User: This site on ClpS, the ATP-dependent Clp protease adapter from Gammaproteobacteria, sets hydrophobic helical surface beside acidic and polar groups. How can a nanobody cover the first while satisfying the second?

Target: MSKDKSWLDFDHLAEDDLREALKPPSMYKVILMNDDYTPMEFVIDVLQKFFSYDVERATQLMLTVHYQGKAICGVFTAEVAETKVALVNKYARENDHPLLCTLEKA

Starting nanobody: QLQLVESGGGLVQAGGSMRLSCAASGFTGEYVMGWHRQAPGKQRELVAKIFSGSTIYDDSVKGRFTISRDNTKNTVYLQMNSLKVEDTAVYYCAAESTALMGGSTYWGQGTQVTVSS

In silico complex, binder last:
Amino acid sequence: MSKDKSWLDFDHLAEDDLREALKPPSMYKVILMNDDYTPMEFVIDVLQKFFSYDVERATQLMLTVHYQGKAICGVFTAEVAETKVALVNKYARENDHPLLCTLEKA
Amino acid sequence: QLQLVESGGGLVQAGGSMRLSCAASGFTGEYVMGWHRQAPGKQRELVAKIFSGSTIYDDSVKGRFTISRDNTKNTVYLQMNSLKVEDTAVYYCAAESTALMGGSTYWGQGTQVTVSS
């Protein structure tokens, strides 16, 4: 194996690796959707439990969901966003509520 | 008997200020209180809501209007500053049950606010 081949491979791979490493990750909005049947206190609970909002912030977001139809609960990487959506929807169904959490690309 | 009574409306010059009041009676428990408005030929639109000290405002009134509540008088206020001709509308007080996100809404009779140039 010649050392010239090593240099050529390194220069090509290193530039591509640096370009890929500088790329920001795709981010996703986690969104709560309004419905008529979920209690307001449950929506506040979800926002505190899964998004770490204090009660004032969670209440404000709940009002946004109710009066504007939906609210962004946070922006995360794909894996974190998918996990948050799954946990919220599971928690809502375990408590017999139709509350729907979705994601969309930021 | 559930009742919402608005007061404080009237005629005001553009750039002026006005405070609306809404006295609630017969409401047990905690309700989302707030204000909507309806201009001639338009649909009724949200202005502001208040619940447990948290507030939400329509973008058209942010920074000019302030909703507040006096818990001892069961009264909700809308302080309106820097009024514009486009703020002219009938303003309705609303109370909404918190039992569900789609709970019943109770409406007052409304109070006219007219902003002249």
């Amino acid at each position: 194996m010649s050392k010239d081949k090593s240099w050529l491979d390194f220069d090509h791979l290193a530039e591509d690796d640096l370009r890929e490493a500088l790329k920001p990750p795709s981010m996703y909005k986690v969104i709560l959707m309004n419905d008529d049947y979920t209690p307001m206190e449950f929506v506040i609970d979800v926002l505190q439990k899964f998004f770490s909002y204090d009660v004032e912030r969670a209440t404000q977001l709940m009002l946004t969901v109710h009066y504007q139809g939906k609210a962004i609960c946070g922006v995360f990487t794909a894996e974190v966003a998918e996990t948050k959506v799954a946990l919220v929807n599971k928690y809502a169904r375990e408590n017999d509520h139709p509350l729907l959490c979705t994601l969309e690309k930021a | 008997q559930l009742q919402l009574v608005e007061s404080g409306g009237g005629l005001v010059q553009a750039g002026g200020s006005m405070r609306l009041s809404c006295a609630a009676s017969g409401f047990t428990g905690e309700y989302v209180m707030g204000w909507h408005r309806q201009a001639p030929g338009k649909q009724r639109e949200l202005v502001a809501k208040i619940f447990s000290g948290s507030t939400i405002y329509d973008d058209s009134v942010k920074g000019r209007f302030t909703i507040s509540r006096d818990n001892t008088k069961n009264t909700v206020y809308l302080q309106m500053n820097s009024l514009k001709v486009e703020d002219t509308a009938v303003y309705y007080c609303a109370a909404e049950s918190t039992a569900l996100m789609g709970g019943s809404t109770y409406w007052g009779q409304g109070t006219q606010v007219t902003v002249s140039s």

Advisor: It has to match both shape and polarity, because burying a polar group without a partner is costly. All structures and binding effects here are computed, not measured, and may be mistaken. Numbering runs sequentially along each chain, with no antibody scheme. Each round mutates the parent, the best binder so far.

User: Binder I56, in CDR2, rests against target L63 and T64. Is the I56T variant going to bind worse?

Advisor: Yes, it is predicted to bind worse. No reliable pose emerges, but smaller, more polar threonine probably covers target L63 less well.

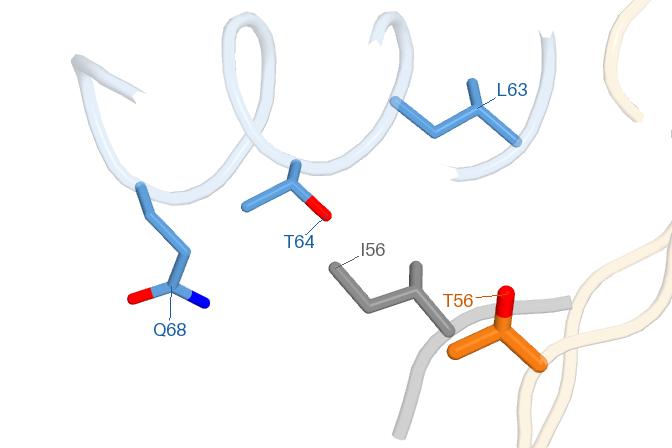
I56T is shown with the old side chain in gray, the new one in orange, and target L63, T64 and Q68 in blue. Each close-up shows one of several predicted models, with close polar atoms joined by dashes; only those that persist from model to model count as bonds in the text.

User: Binder M101, in CDR3, touches target T38, M40, M62, V43, V65 and H66, and its backbone hydrogen-bonds to T38 and H66. Categorise M101H: affinity-enhancing, affinity-reducing or affinity-neutral.

Advisor: Affinity-reducing, by prediction, with no dependable placement. A rigid, polar ring may fit poorly where flexible methionine threads between target side chains.

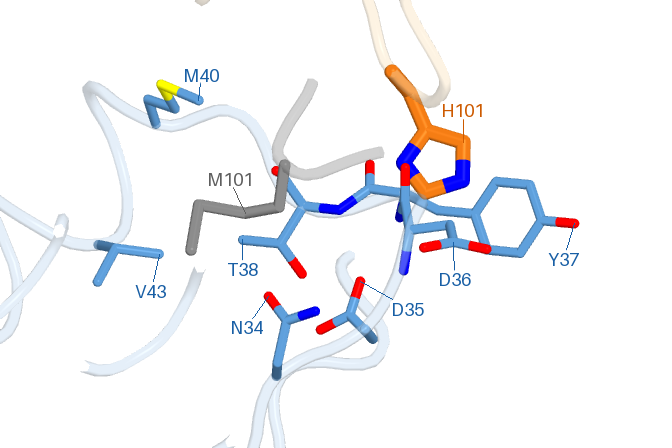
M101H is overlaid on the parent's pose, with target N34, D35, D36, Y37, T38, M40 and V43.

User: M101L puts another hydrophobic residue in that pocket. What is your verdict: a help, a hindrance or neither?

Advisor: A predicted hindrance, so the starting design remains the parent. The pose is again uncertain. Hydrophobicity alone seems insufficient, perhaps because branched leucine lacks methionine's reach.

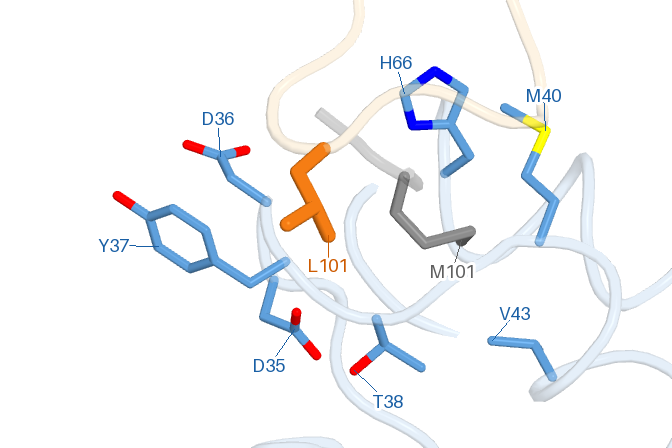
M101L is overlaid on the parent's pose, with target D35, D36, Y37, T38, M40, V43 and H66.

User: Binder S54, in CDR2, hydrogen-bonds to the backbone of target E56 and touches T59 and Q60. I'm deciding whether to order S54A. Does it bind better or worse?

Advisor: Better; predicted binding improves, and S54A is carried forward. Alanine loses the hydrogen bond but still meets target T59 and Q60. That bond may not repay the cost of stripping water from serine's hydroxyl.

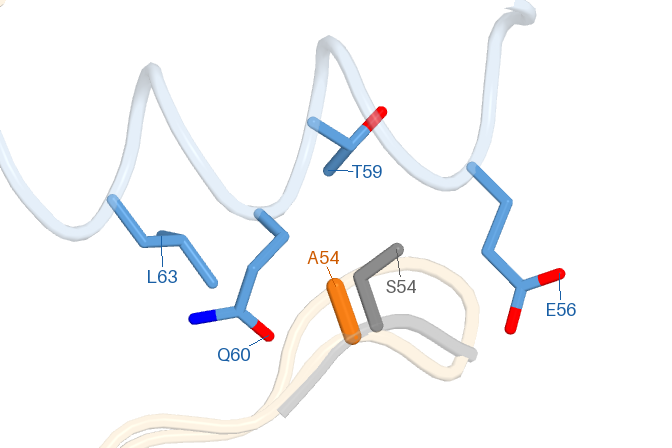
S54A is shown with target E56, T59, Q60 and L63.

User: Does A54Y, replacing that alanine against target T59 and Q60, hurt binding?

Advisor: Yes, it greatly hurts predicted binding and leaves no trustworthy pose. So close to the target helix, there is probably too little room for an aromatic ring.

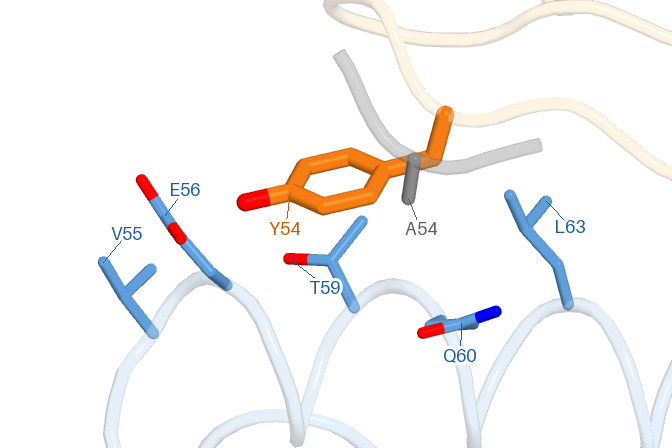
A54Y is shown with target V55, E56, T59, Q60 and L63.

User: Binder I56 now touches target L63, T64 and Q68, while binder E96, in CDR3, lies against target H66 and Y67 and hydrogen-bonds to both. Is I56H/E96W going to bind worse?

Advisor: Yes, far worse in the prediction, with the pose unresolved. Histidine makes a hydrophobic contact more polar, and tryptophan replaces hydrogen-bond acceptors with bulk. Either or both could be responsible.

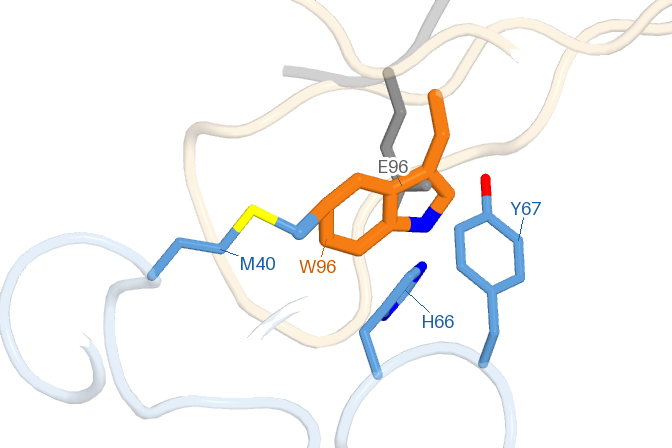
E96W is shown with target M40, H66 and Y67.

User: Binder A99, in CDR3, only grazes target P39 and M40. Is A99R affinity-enhancing, affinity-reducing or affinity-neutral?

Advisor: Affinity-neutral, as modelled, so the parent keeps alanine. Arginine brushes the same residues just as lightly, suggesting that its extra length and charge stay mostly in solvent.

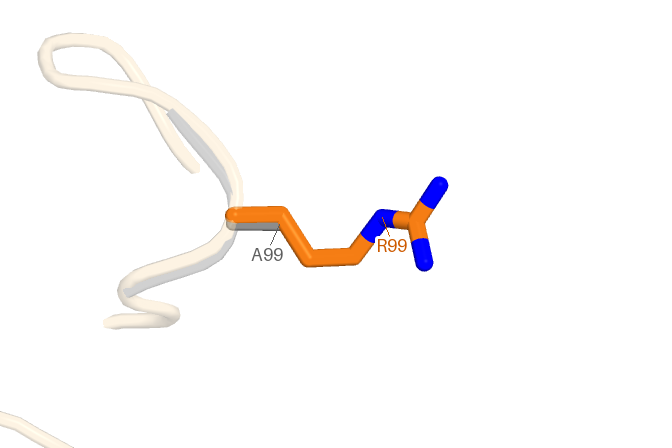
A99R is shown with no target residue near enough to draw.

User: E96H changes only the glutamate that bonds to target H66 and Y67. A help, a hindrance or neither?

Advisor: A hindrance to predicted binding. Histidine touches target M40 and H66 but makes neither hydrogen bond. Binder V32, A54 and I56 also lose contact with target Y67, Q60 and T64, respectively. The glutamate's bonds may help seat the wider interface.

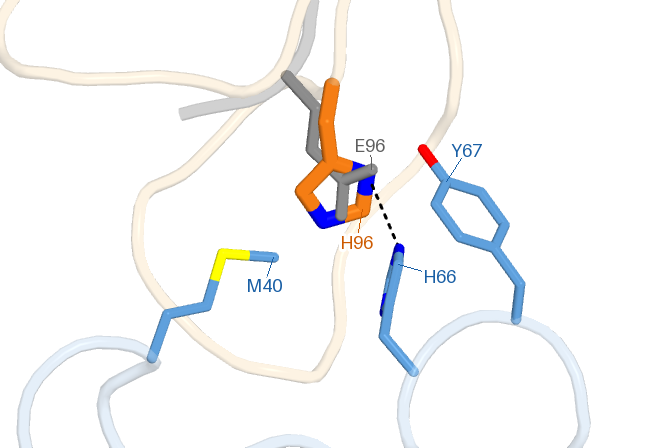
E96H is shown with target M40, H66 and Y67.

User: Binder S52, in CDR2, has no consistent contact with the target. If I order S52R, should I expect better or worse binding?

Advisor: Far better; predicted binding rises sharply, and S52R joins the parent. Arginine forms a salt bridge with target E41, apparently reaching a charge that serine cannot. This seems to outweigh the packing lost between binder I56 and target L63 and T64, and between binder E96 and target Y67.

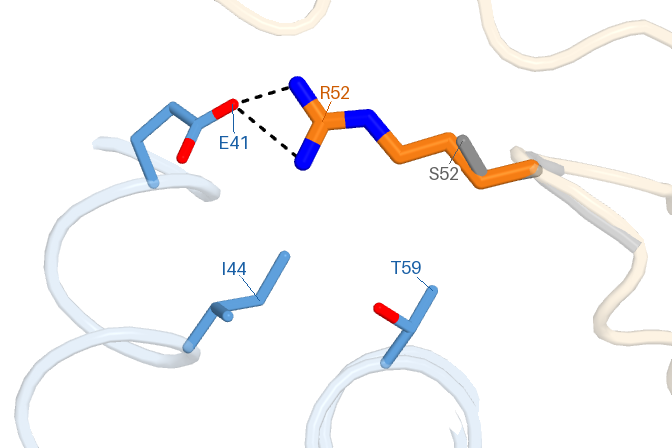
S52R is shown with target E41, I44 and T59.

User: Binder K49, in CDR2, leans on target Y67, and binder A99 still skims target P39 and M40. Does K49Q/A99P hurt binding?

Advisor: No, predicted binding is essentially unchanged, and neither mutation is kept. Q49 only brushes target L63, H66 and Y67, while P99 gains a backbone hydrogen bond with target M40. Binder framework residue L46 adds a backbone hydrogen bond to target Y67, and CDR2 contacts rearrange. Gains and losses may cancel.

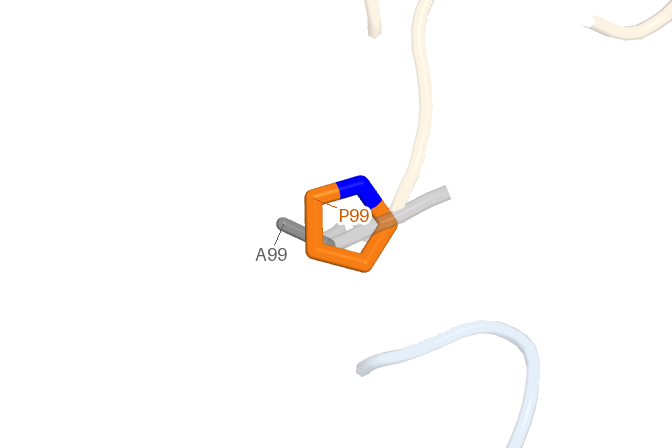
A99P is shown with no target residue near enough to draw.

User: Binder F51, in CDR2, lies across target T59, M62 and L63. Is F51R going to bind worse?

Advisor: Yes, it is expected to bind far worse, and no convincing pose appears. This largely hydrophobic patch probably suits a phenyl ring while offering little to compensate a buried charge.

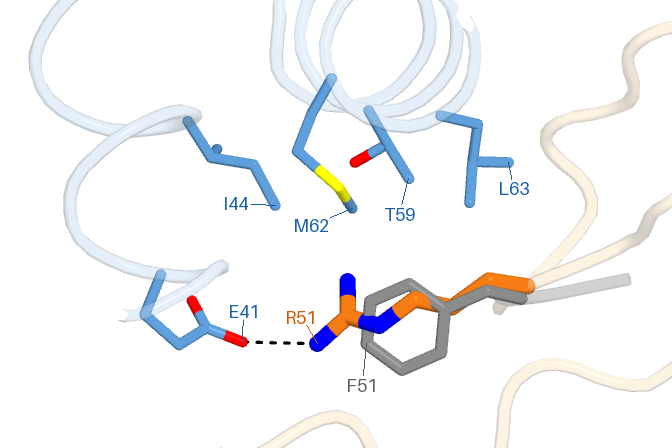
F51R is shown with target E41, I44, T59, M62 and L63.

User: Binder V32, in CDR1, touches target M40 and Y67. Binder M101 still fills its pocket and now also meets target D36. How would you categorise V32I/M101K?

Advisor: Affinity-enhancing, by prediction, and both mutations are carried forward. I32 adds contact with target L63. K101 hydrogen-bonds to target N34 and the backbones of D35 and T38, and lies against D36, Y37, M40 and H66, giving up V43, M62 and V65. Binder I56 and E96 regain some packing, while T98, L100 and G102 lose contacts. Lysine plausibly combines methionine's flexible reach with a charged tip suited to the acidic loop, but isoleucine's added bulk may also contribute.

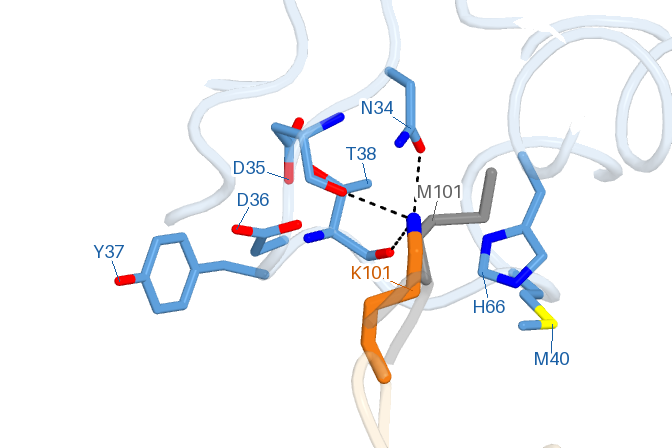
M101K is shown with target N34, D35, D36, Y37, T38, M40 and H66.

User: A54T/K101Y changes both that loop-bound lysine and the alanine beside target T59 and Q60. What is your verdict?

Advisor: A large hindrance, as computed. T54 keeps alanine's contacts, but Y101 touches only target Y37 and loses lysine's hydrogen bonds. Binder L46 also shifts from target Y67 to Q68. Tyrosine is the likelier cause, although neither mutation is isolated.

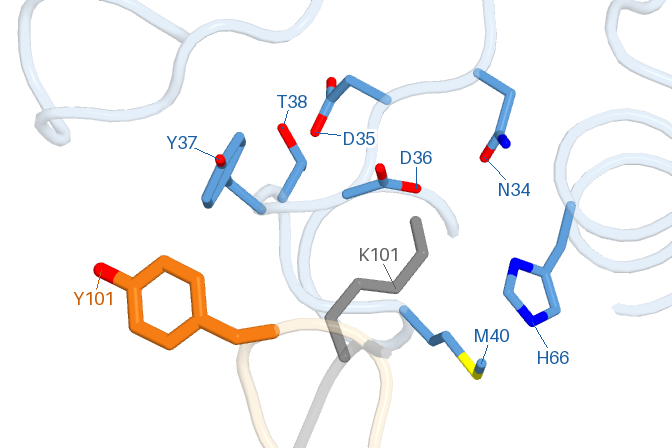
K101Y is shown with target N34, D35, D36, Y37, T38, M40 and H66.

User: I'm considering K101L, which replaces just the lysine bonded to target N34, D35 and T38. Better or worse than the parent?

Advisor: Worse; predicted binding drops. Leucine contacts target D35, T38, M40 and V43, and its backbone bonds to T38 and H66. Its side chain cannot donate hydrogen bonds, however, which supports a role for lysine's length and polar tip.

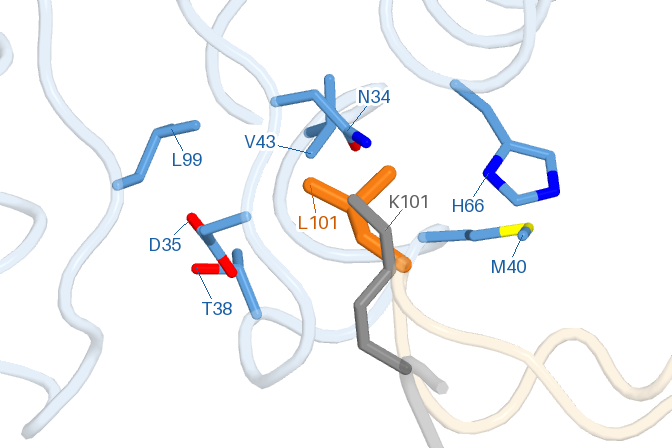
K101L is shown with the parent overlaid on the new pose, beside target N34, D35, T38, M40, V43, H66 and L99.

User: Binder L100, in CDR3, makes no lasting target contact in this parent. Does L100R hurt binding?

Advisor: No, modelled binding is essentially unchanged, and leucine stays. Arginine finds no steady partner either, so positive charge alone seems to offer little, even near an acidic loop.

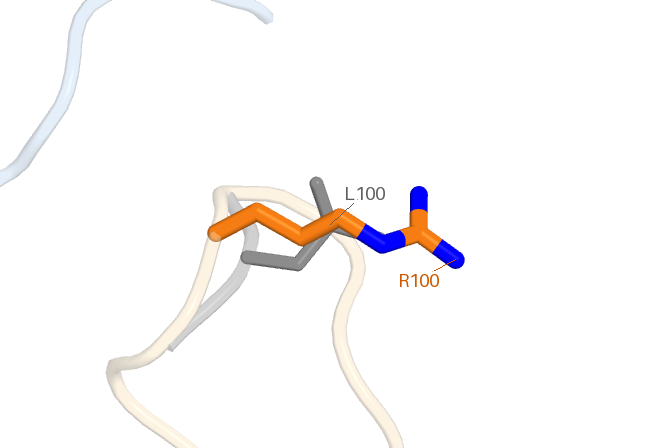
L100R is shown with no target residue near enough to draw.

User: Binder K49 still rests on target Y67. Is K49Q alone going to bind worse?

Advisor: Yes, far worse by prediction. Glutamine stays against target Y67 and even hydrogen-bonds to it, and binder I56 gains target T64 and Q68. However, binder E96 loses its packing on target Y67, and binder K101 loses its bond to target T38 and contact with H66. Those indirect losses may explain the drop. The neutral result for K49Q/A99P could reflect either the proline or the different parent.

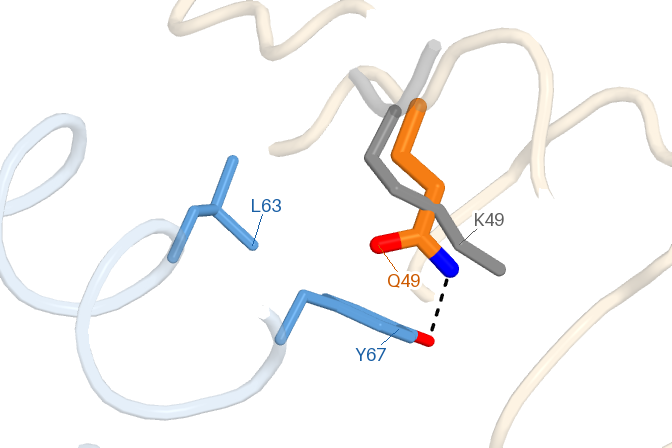
K49Q is shown with target L63 and Y67.

User: Which design comes out best overall?

Advisor: The V32I/S52R/S54A/M101K variant, which has a confidently modelled interface and is predicted to bind far better than the start.

Its sequence: QLQLVESGGGLVQAGGSMRLSCAASGFTGEYIMGWHRQAPGKQRELVAKIFRGATIYDDSVKGRFTISRDNTKNTVYLQMNSLKVEDTAVYYCAAESTALKGGSTYWGQGTQVTVSS

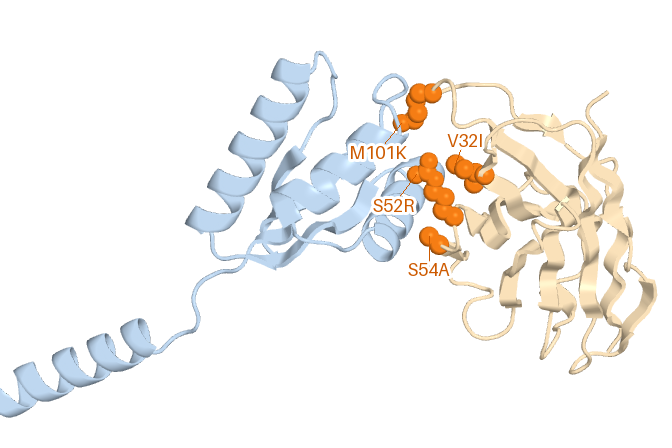
The whole complex shows the target in pale blue and the binder in pale orange, with side chains that differ from the start as orange spheres.

User: What does this target want from a binder?

Advisor: The predictions favor a hydrophobic core with well-placed charges around it. Binder I32, F51 and I56 together cover target M40, M62, L63 and Y67. Binder R52 pairs with target E41, while binder E96 hydrogen-bonds to target H66 and Y67, with binder K49 resting on that tyrosine. Binder position 101 does best with a long, unbranched side chain, in the best design a lysine reaching the target's N34 to T38 loop. Binder position 54 suits small, nonpolar alanine.

They disfavor rings or branching at 101, bulk at 54, polar replacements at 51 or 56, and giving up E96 or, in the best design, K49. Arginine at 99 or 100 brings no predicted gain, so added charge is best placed where a target partner is within reach.